# Nanobody variants against an HD family hydrolase

The site on this HD family hydrolase from Enterobacterales posed a mixed chemical problem: exposed aliphatic side chains lay among loops bearing charges and open backbone groups. A binder had to cover the greasy surface without depriving those polar groups of partners. All structures and outcomes here were predicted computationally, and none was tested by experiment.

Target sequence: MSWISTYTGRHFNYAEPSLDDICIGDIAHALSQINRFCGHTLWPYSVAQHSIGASYIVPPEFAFEALMHDAHEAYVSNMMSPLKHMLPDYKQVEANVEVMVRLHYGLPLRMSAEVKHADLVMLATEKEALLHPNSGNWPILDGIEPSTQIIVPMSAADAEREFMNRFNELSPH

Starting nanobody: QLQLVESGGGLVQAGGSMRLSCAASRNIADDFVGWHRQAPGKQRELVAKILGEIALYADSVKGRFTISRDNTKNTVYLQMNSLKVEDTAVYYCAASSAYDRTEYWGQGTQVTVSS

Structure prediction before any mutation:
Amino acid sequence: MSWISTYTGRHFNYAEPSLDDICIGDIAHALSQINRFCGHTLWPYSVAQHSIGASYIVPPEFAFEALMHDAHEAYVSNMMSPLKHMLPDYKQVEANVEVMVRLHYGLPLRMSAEVKHADLVMLATEKEALLHPNSGNWPILDGIEPSTQIIVPMSAADAEREFMNRFNELSPH
Amino acid sequence: QLQLVESGGGLVQAGGSMRLSCAASRNIADDFVGWHRQAPGKQRELVAKILGEIALYADSVKGRFTISRDNTKNTVYLQMNSLKVEDTAVYYCAASSAYDRTEYWGQGTQVTVSS
């Protein structure tokens, strides 16, 4: 079996995806219930909330890409980089699903430098706000200033609603 | 700035196979490239779309059609197997980038599937 059932009742097939397998309602719902950092944050902190935050700290022309940069995690979940680096088969499946989602939403094949930088700024901000002070120095964050954005807890329902609102605001037409 | 030329269309009997080609005037490895079709009296519909090596298909052609690319020839293909009369249409190649928003279209190639 190479497919999963989604929130809206779609069958997302990792091996043989179709145009209609991907929908924003499934993405917003799943991302609002998937917590970052394997749940080791001070309080629940969803991929949806992270994505909303990232969309606000890039130049406006990159906002949609930033909002959607982790959308593929709706289908493969959120996995922290150290564990991901130990699992090359998972990384390949994740990379394929990422391109499927990018193709569906008209996003560039490779992440823009501006979005990569915003993701690091969000990571620095999240580390400072959400992780135990003993989390130590992370070399990937050298030279990265946290955002002035204040991270305020969002419920899953609020994160889903605000993700959808931001998507509707930013989606190209 | 981008020219697309389709080829490979024609007449084929139901159950047969056909391969369409879309030759681009420049490198399109990072572009969205899609095949669309328009049957008489119908709206144009997306059949298959590719980005990098990853493709998405309309349910009506999934399992029968395969989109692929040869970046050394700047060409995208549509392999159509198990053809049905309802696949009869003019097939168009289209390409765009995430940054330009300009959508470039080929002239179309007729595919006719006879019973």

Numbering runs sequentially along each chain and follows no antibody scheme. Each mutant was made from, and compared with, the best design so far, called the incumbent. Mutations always refer to the nanobody.

## 1. L56W

L56, in CDR2, lay against target P17, L19, L103 and H104. Tryptophan there was strongly disfavored by the calculation. No reliable complex emerged, probably because the indole was too large for the space between those residues.

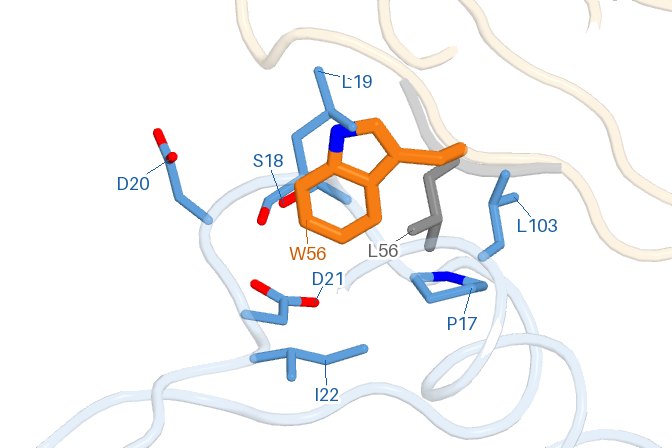
L56W overlaid on the earlier pose, with the old side chain gray, the new one orange and target residues, including P17, L19 and L103, blue. These views use one predicted model apiece and draw its polar contacts as dashes; the discussion ignores those that don't recur across predictions.

## 2. I54P

Proline replaced I54, a CDR2 residue resting on target N96, V99 and M100. The modelled interface deteriorated sharply, and the nanobody's placement became uncertain. Proline restricts the backbone and lacks an amide hydrogen, so it may have distorted the loop.

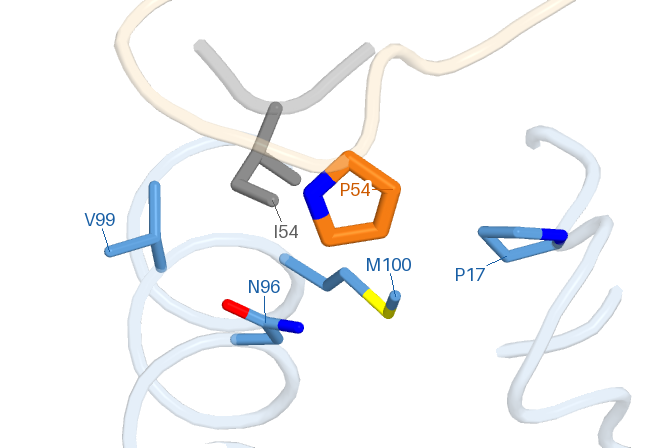
I54P overlaid on the earlier pose, near target N96, V99 and M100.

## 3. L56I

L56 was exchanged for its isomer at the contact with target P17, L19, L103 and H104. The calculation heavily disfavored this mutant and gave no dependable pose. With size and hydrophobicity nearly constant, branching next to the backbone was the likely problem.

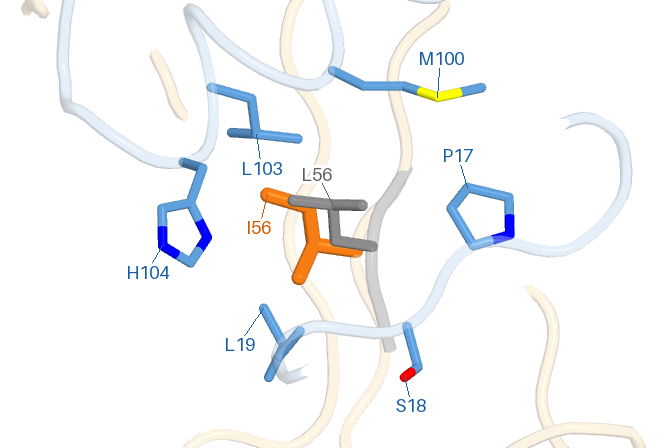
L56I overlaid on the earlier pose, among target P17, L19, L103 and H104.

## 4. Y57S

Y57 of CDR2, whose backbone hydrogen-bonded to that of target L19, became serine. The modelled interface was essentially unchanged, and the starting design remained the incumbent. Serine kept the same bond, suggesting that the ring contributed little.

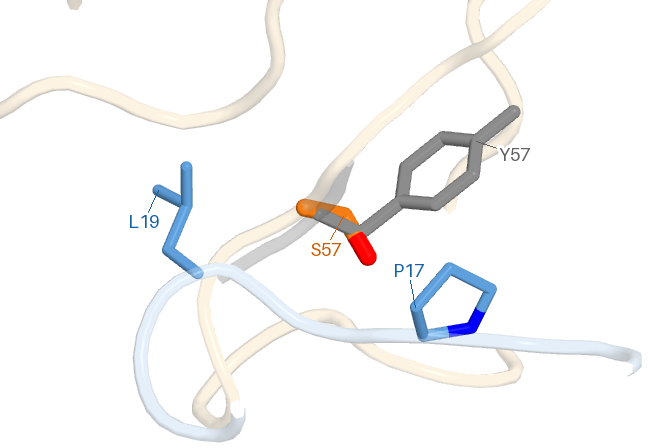
Y57S beside target P17 and L19.

## 5. L56D, A98V, R101L

Aspartate replaced L56 against target P17, L19, L103 and H104. In CDR3, A98 had met target P108 and R101 had grazed target P172. The combination was strongly disfavored, with no credible complex. Burying a carboxylate among nonpolar groups was a plausible cause, although no mutation was isolated.

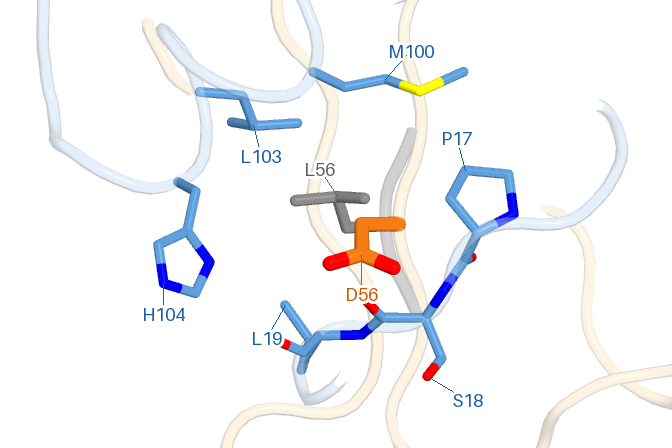
L56D overlaid on the earlier pose, among target L19, M100 and L103.

## 6. F32Q, K49M, G52Y

F32 in CDR1 had covered target L103, G106 and L107, while in CDR2, K49 leaned on target L103 and G52 brushed target L109. Mutating all three made the modelled interface deteriorate severely, leaving no trustworthy pose. Lost aromatic packing, the missing amine or crowding at position 52 could each have contributed.

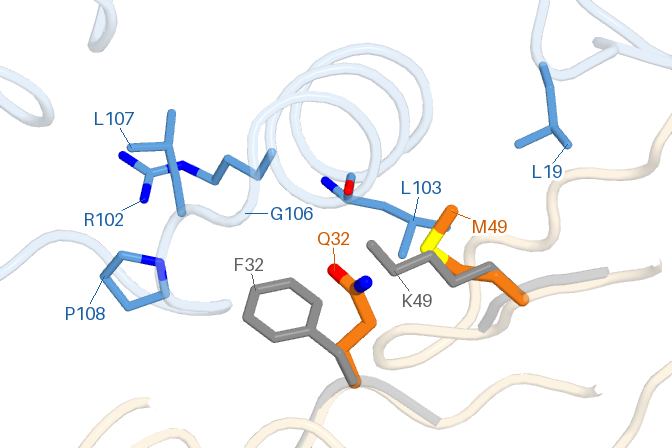
F32Q and K49M overlaid on the earlier pose, near target L103, G106 and L107.

## 7. L51N, G52V, I54V

Within CDR2, L51 had contacted target V99, R102, L103 and L109, G52 had skimmed target L109, and I54 had met target N96, V99 and M100. This mutant was heavily disfavored. Its contacts could not be assigned, but reduced nonpolar coverage or a strained loop might have been responsible.

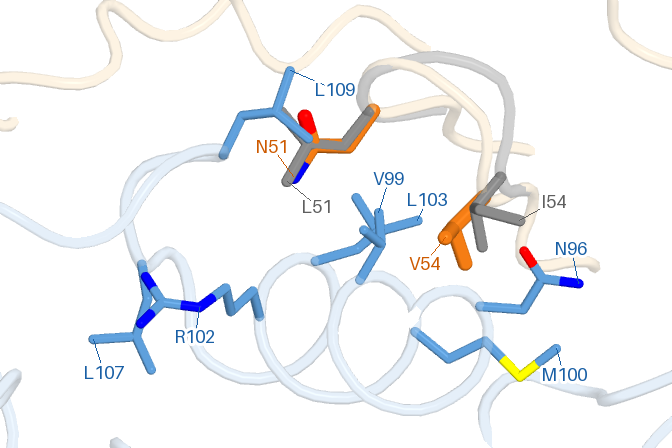
L51N and I54V overlaid on the earlier pose, near target V99, M100, L103 and L109.

## 8. D100S

Serine replaced D100, a CDR3 residue with no persistent target contact. The calculation favored the mutant, which became the incumbent. S100 found no steady partner either, so the contacts did not explain the gain. An indirect effect on loop shape or charge was possible.

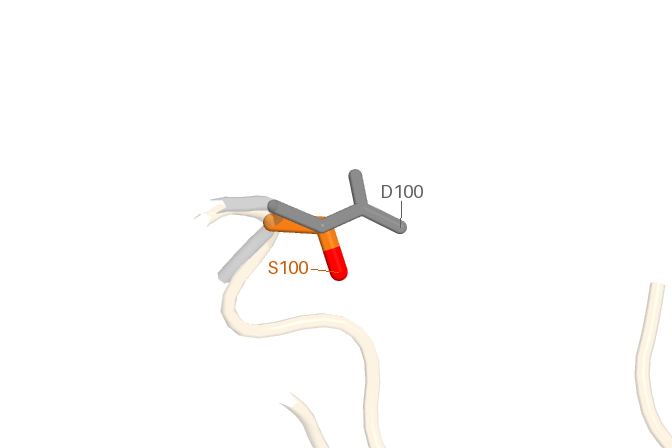
D100S, with no target residue near enough to draw.

## 9. G52E

On the incumbent carrying S100, glutamate replaced G52, which only just reached target L109. The modelled interface deteriorated greatly, and no reliable pose remained. With nanobody L51 and I54 as neighbors, the loop may have been unable to accommodate the side chain.

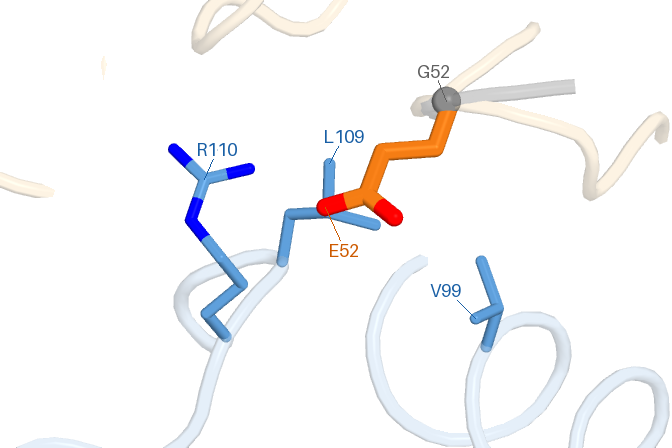
G52E overlaid on the earlier pose, near target V99, L109 and R110.

## 10. Y99S

Y99 in CDR3, which rested on target P108, was cut back to serine. The calculation strongly disfavored the change and left the docking uncertain. Aromatic rings stack well on proline, and serine probably could not supply that surface.

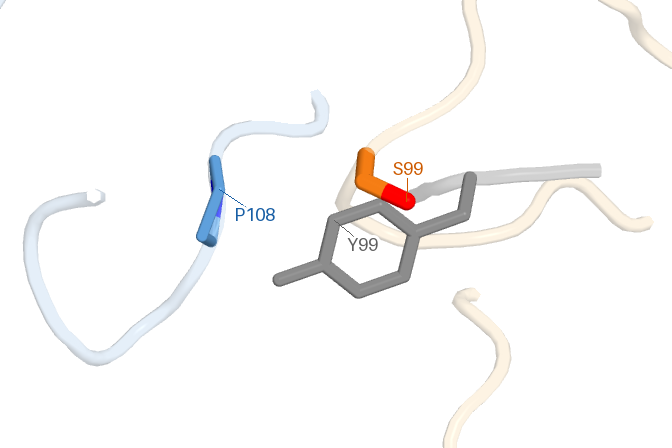
Y99S beside target P108.

## 11. I50M, A55N, A98M

In CDR2, I50 had lightly touched target L103, and A55 target P17 and L103. A98 had sat against target P108. Together the mutations caused a large deterioration of the modelled interface, with no settled pose. The longer side chains may have crowded their surroundings, but their effects could not be separated.

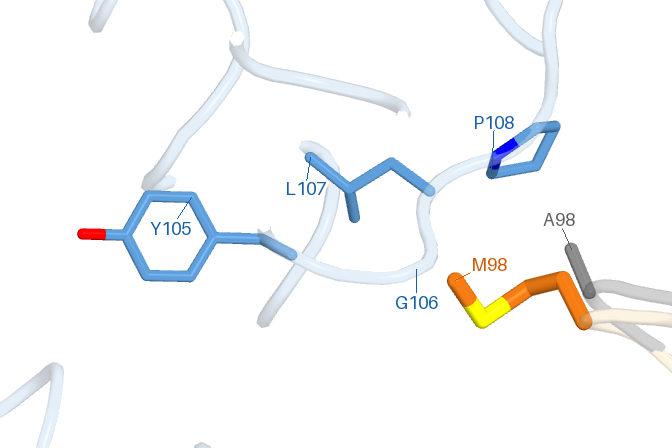
A98M overlaid on the earlier pose, near target Y105, G106, L107 and P108.

## 12. L56V

Valine replaced L56, which in this incumbent contacted target P17, L19, M100 and L103. It was strongly disfavored and yielded no dependable complex. Valine is shorter than leucine and branches like isoleucine, reinforcing the inference that this spot selected for leucine's shape.

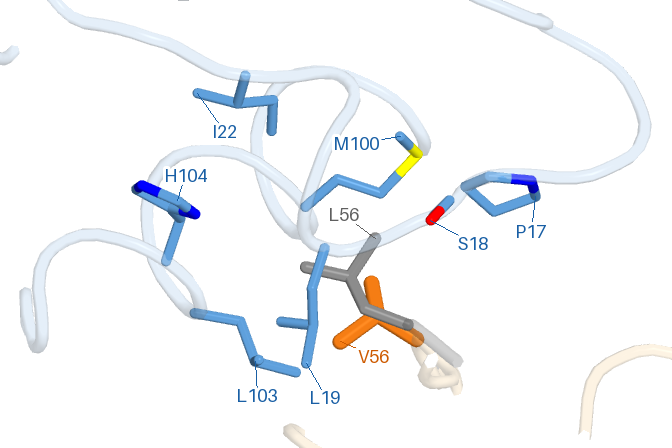
L56V among target P17, L19, M100 and L103.

## 13. I50V

I50, in marginal contact with target L103, was shortened to valine. The calculation was indifferent, and the incumbent kept isoleucine. V50 still grazed target L103, and nanobody L56 gained a contact with target S18. The deleted carbon apparently mattered little.

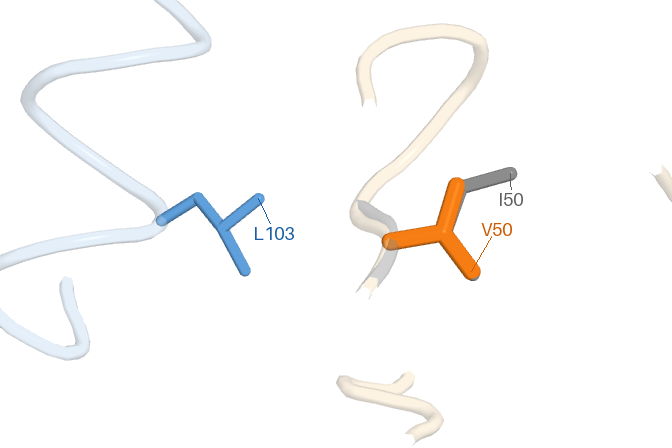
I50V beside target L103.

## 14. A55I

Isoleucine replaced A55, at the fringe of target P17 and L103. The modelled interface deteriorated steeply, with no convincing placement. A bulky, branched residue may have disturbed the CDR2 segment that presented I54 and L56.

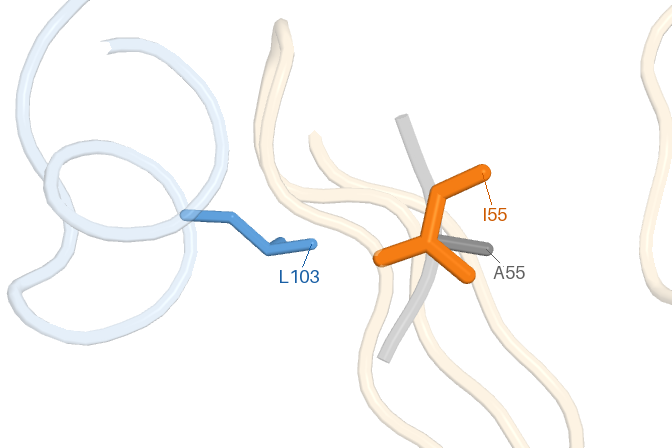
A55I overlaid on the earlier pose, near target L103.

## 15. G52V

G52, in glancing contact with target L109, became valine. The mutant was heavily disfavored and could not be docked with confidence. As with glutamate in mutant 9, this version of the loop seemed to lack the room or flexibility for a side chain.

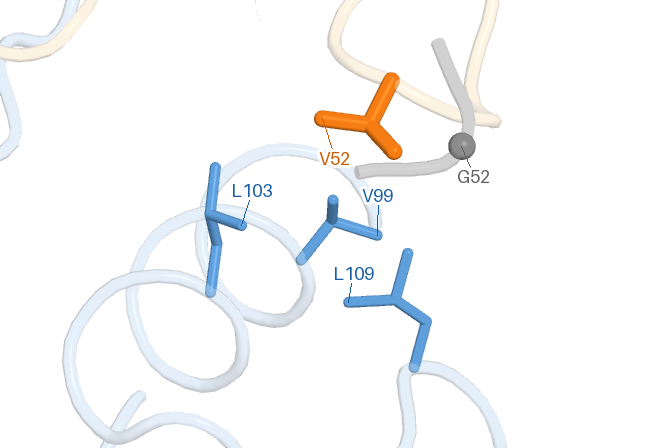
G52V near target V99, L103 and L109.

## 16. L51A, I54Y, S97K

L51 had lain against target V99, R102, L103 and L109, and I54 against target N96, V99 and M100. S97 in CDR3 had no lasting target partner. The modelled interface improved, and all three mutations joined D100S in the incumbent.

A51 retained only target L109, while Y54 spanned target V99, M100 and L109. K97 made no steady contact. Elsewhere, nanobody K49 gained a hydrogen bond to the backbone of target H104, nanobody D59 gained a backbone hydrogen bond to target D20, and nanobody L56 reached target S18. The salt bridge from nanobody D30 to target R110 disappeared, as did a contact between K49 and target L19.

Shrinking one side chain while enlarging its neighbor may have let CDR2 reseat, although no single mutation could be credited.

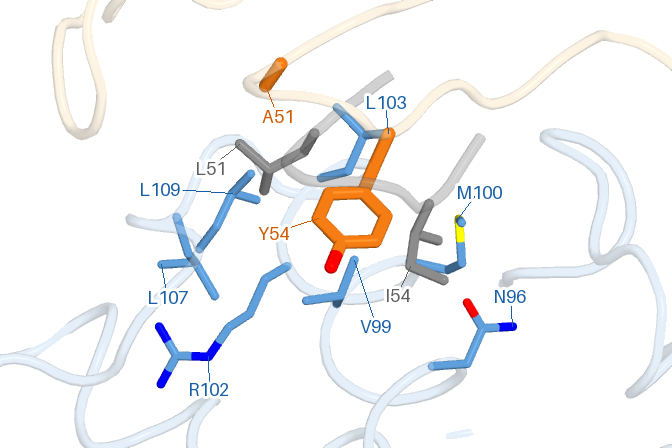
I54Y and L51A near target V99, M100, L103 and L109.

## 17. G52E

Glutamate again replaced G52, which still brushed target L109 but now lay between nanobody A51 and Y54. This time the calculation favored it, and the mutant became the incumbent. E52 lay along target L109 and formed a salt bridge with target R110.

The contrast with mutant 9 showed that the outcome depended on the mutations of mutant 16. Plausibly, the smaller A51 made room, or the arginine was more available once nanobody D30 had released it.

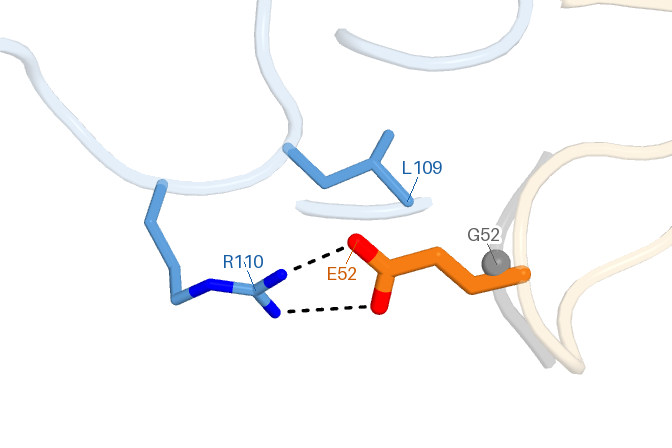
G52E beside target L109 and R110.

## 18. K49Y

Tyrosine replaced K49, which rested on target L103 and hydrogen-bonded to the backbone of target L103 and H104. The modelled interface deteriorated drastically, so lysine stayed. No reliable pose was found, probably because a rigid ring could not mimic a flexible chain delivering an amine to backbone carbonyls.

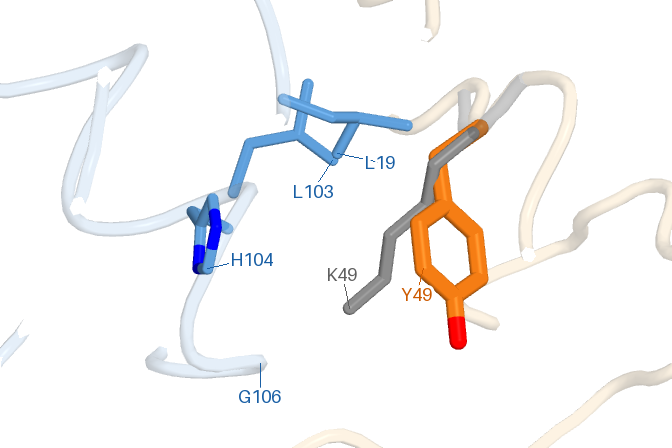
K49Y overlaid on the earlier pose, near target L19, L103, H104 and G106.

## The resulting design

Mutant 17 ranked best overall. It carried L51A, G52E, I54Y, S97K and D100S, was strongly favored over the start, and had a confidently predicted interface.

Final sequence: QLQLVESGGGLVQAGGSMRLSCAASRNIADDFVGWHRQAPGKQRELVAKIAEEYALYADSVKGRFTISRDNTKNTVYLQMNSLKVEDTAVYYCAASKAYSRTEYWGQGTQVTVSS

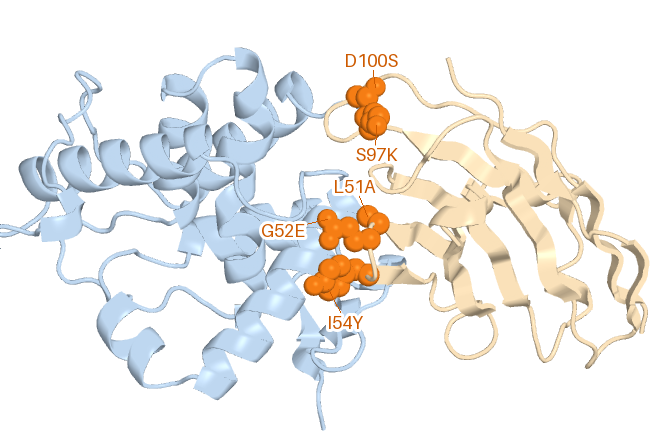
The whole final complex, with the target pale blue, the nanobody pale orange and side chains that differ from the start as orange spheres.

## What this target wants from a binder

The predictions favored closely fitted nonpolar coverage, largely from CDR2. Nanobody position 56 called for leucine against target P17, L19 and L103. Nanobody Y99 was preferred to serine over target P108, and in the final model it also hydrogen-bonded to target E65. Nanobody F32 covered target L103, G106, L107 and L109, though it was never varied alone.

Among polar contacts, the calculation favored lysine at nanobody position 49, reaching the target backbone, and glutamate at 52, pairing with target R110. That glutamate helped only in the design carrying A51, Y54 and K97. Nanobody position 57 bonded through its backbone and tolerated serine, while serine was preferred to aspartate at 100 without an evident contact.

The predictions argued against tryptophan or beta-branched residues at nanobody position 56, proline at 54, isoleucine at 55, tyrosine at 49 and serine at 99. They also disfavored glutamate or valine at 52 within the original CDR2, so that position was best judged together with its neighbors.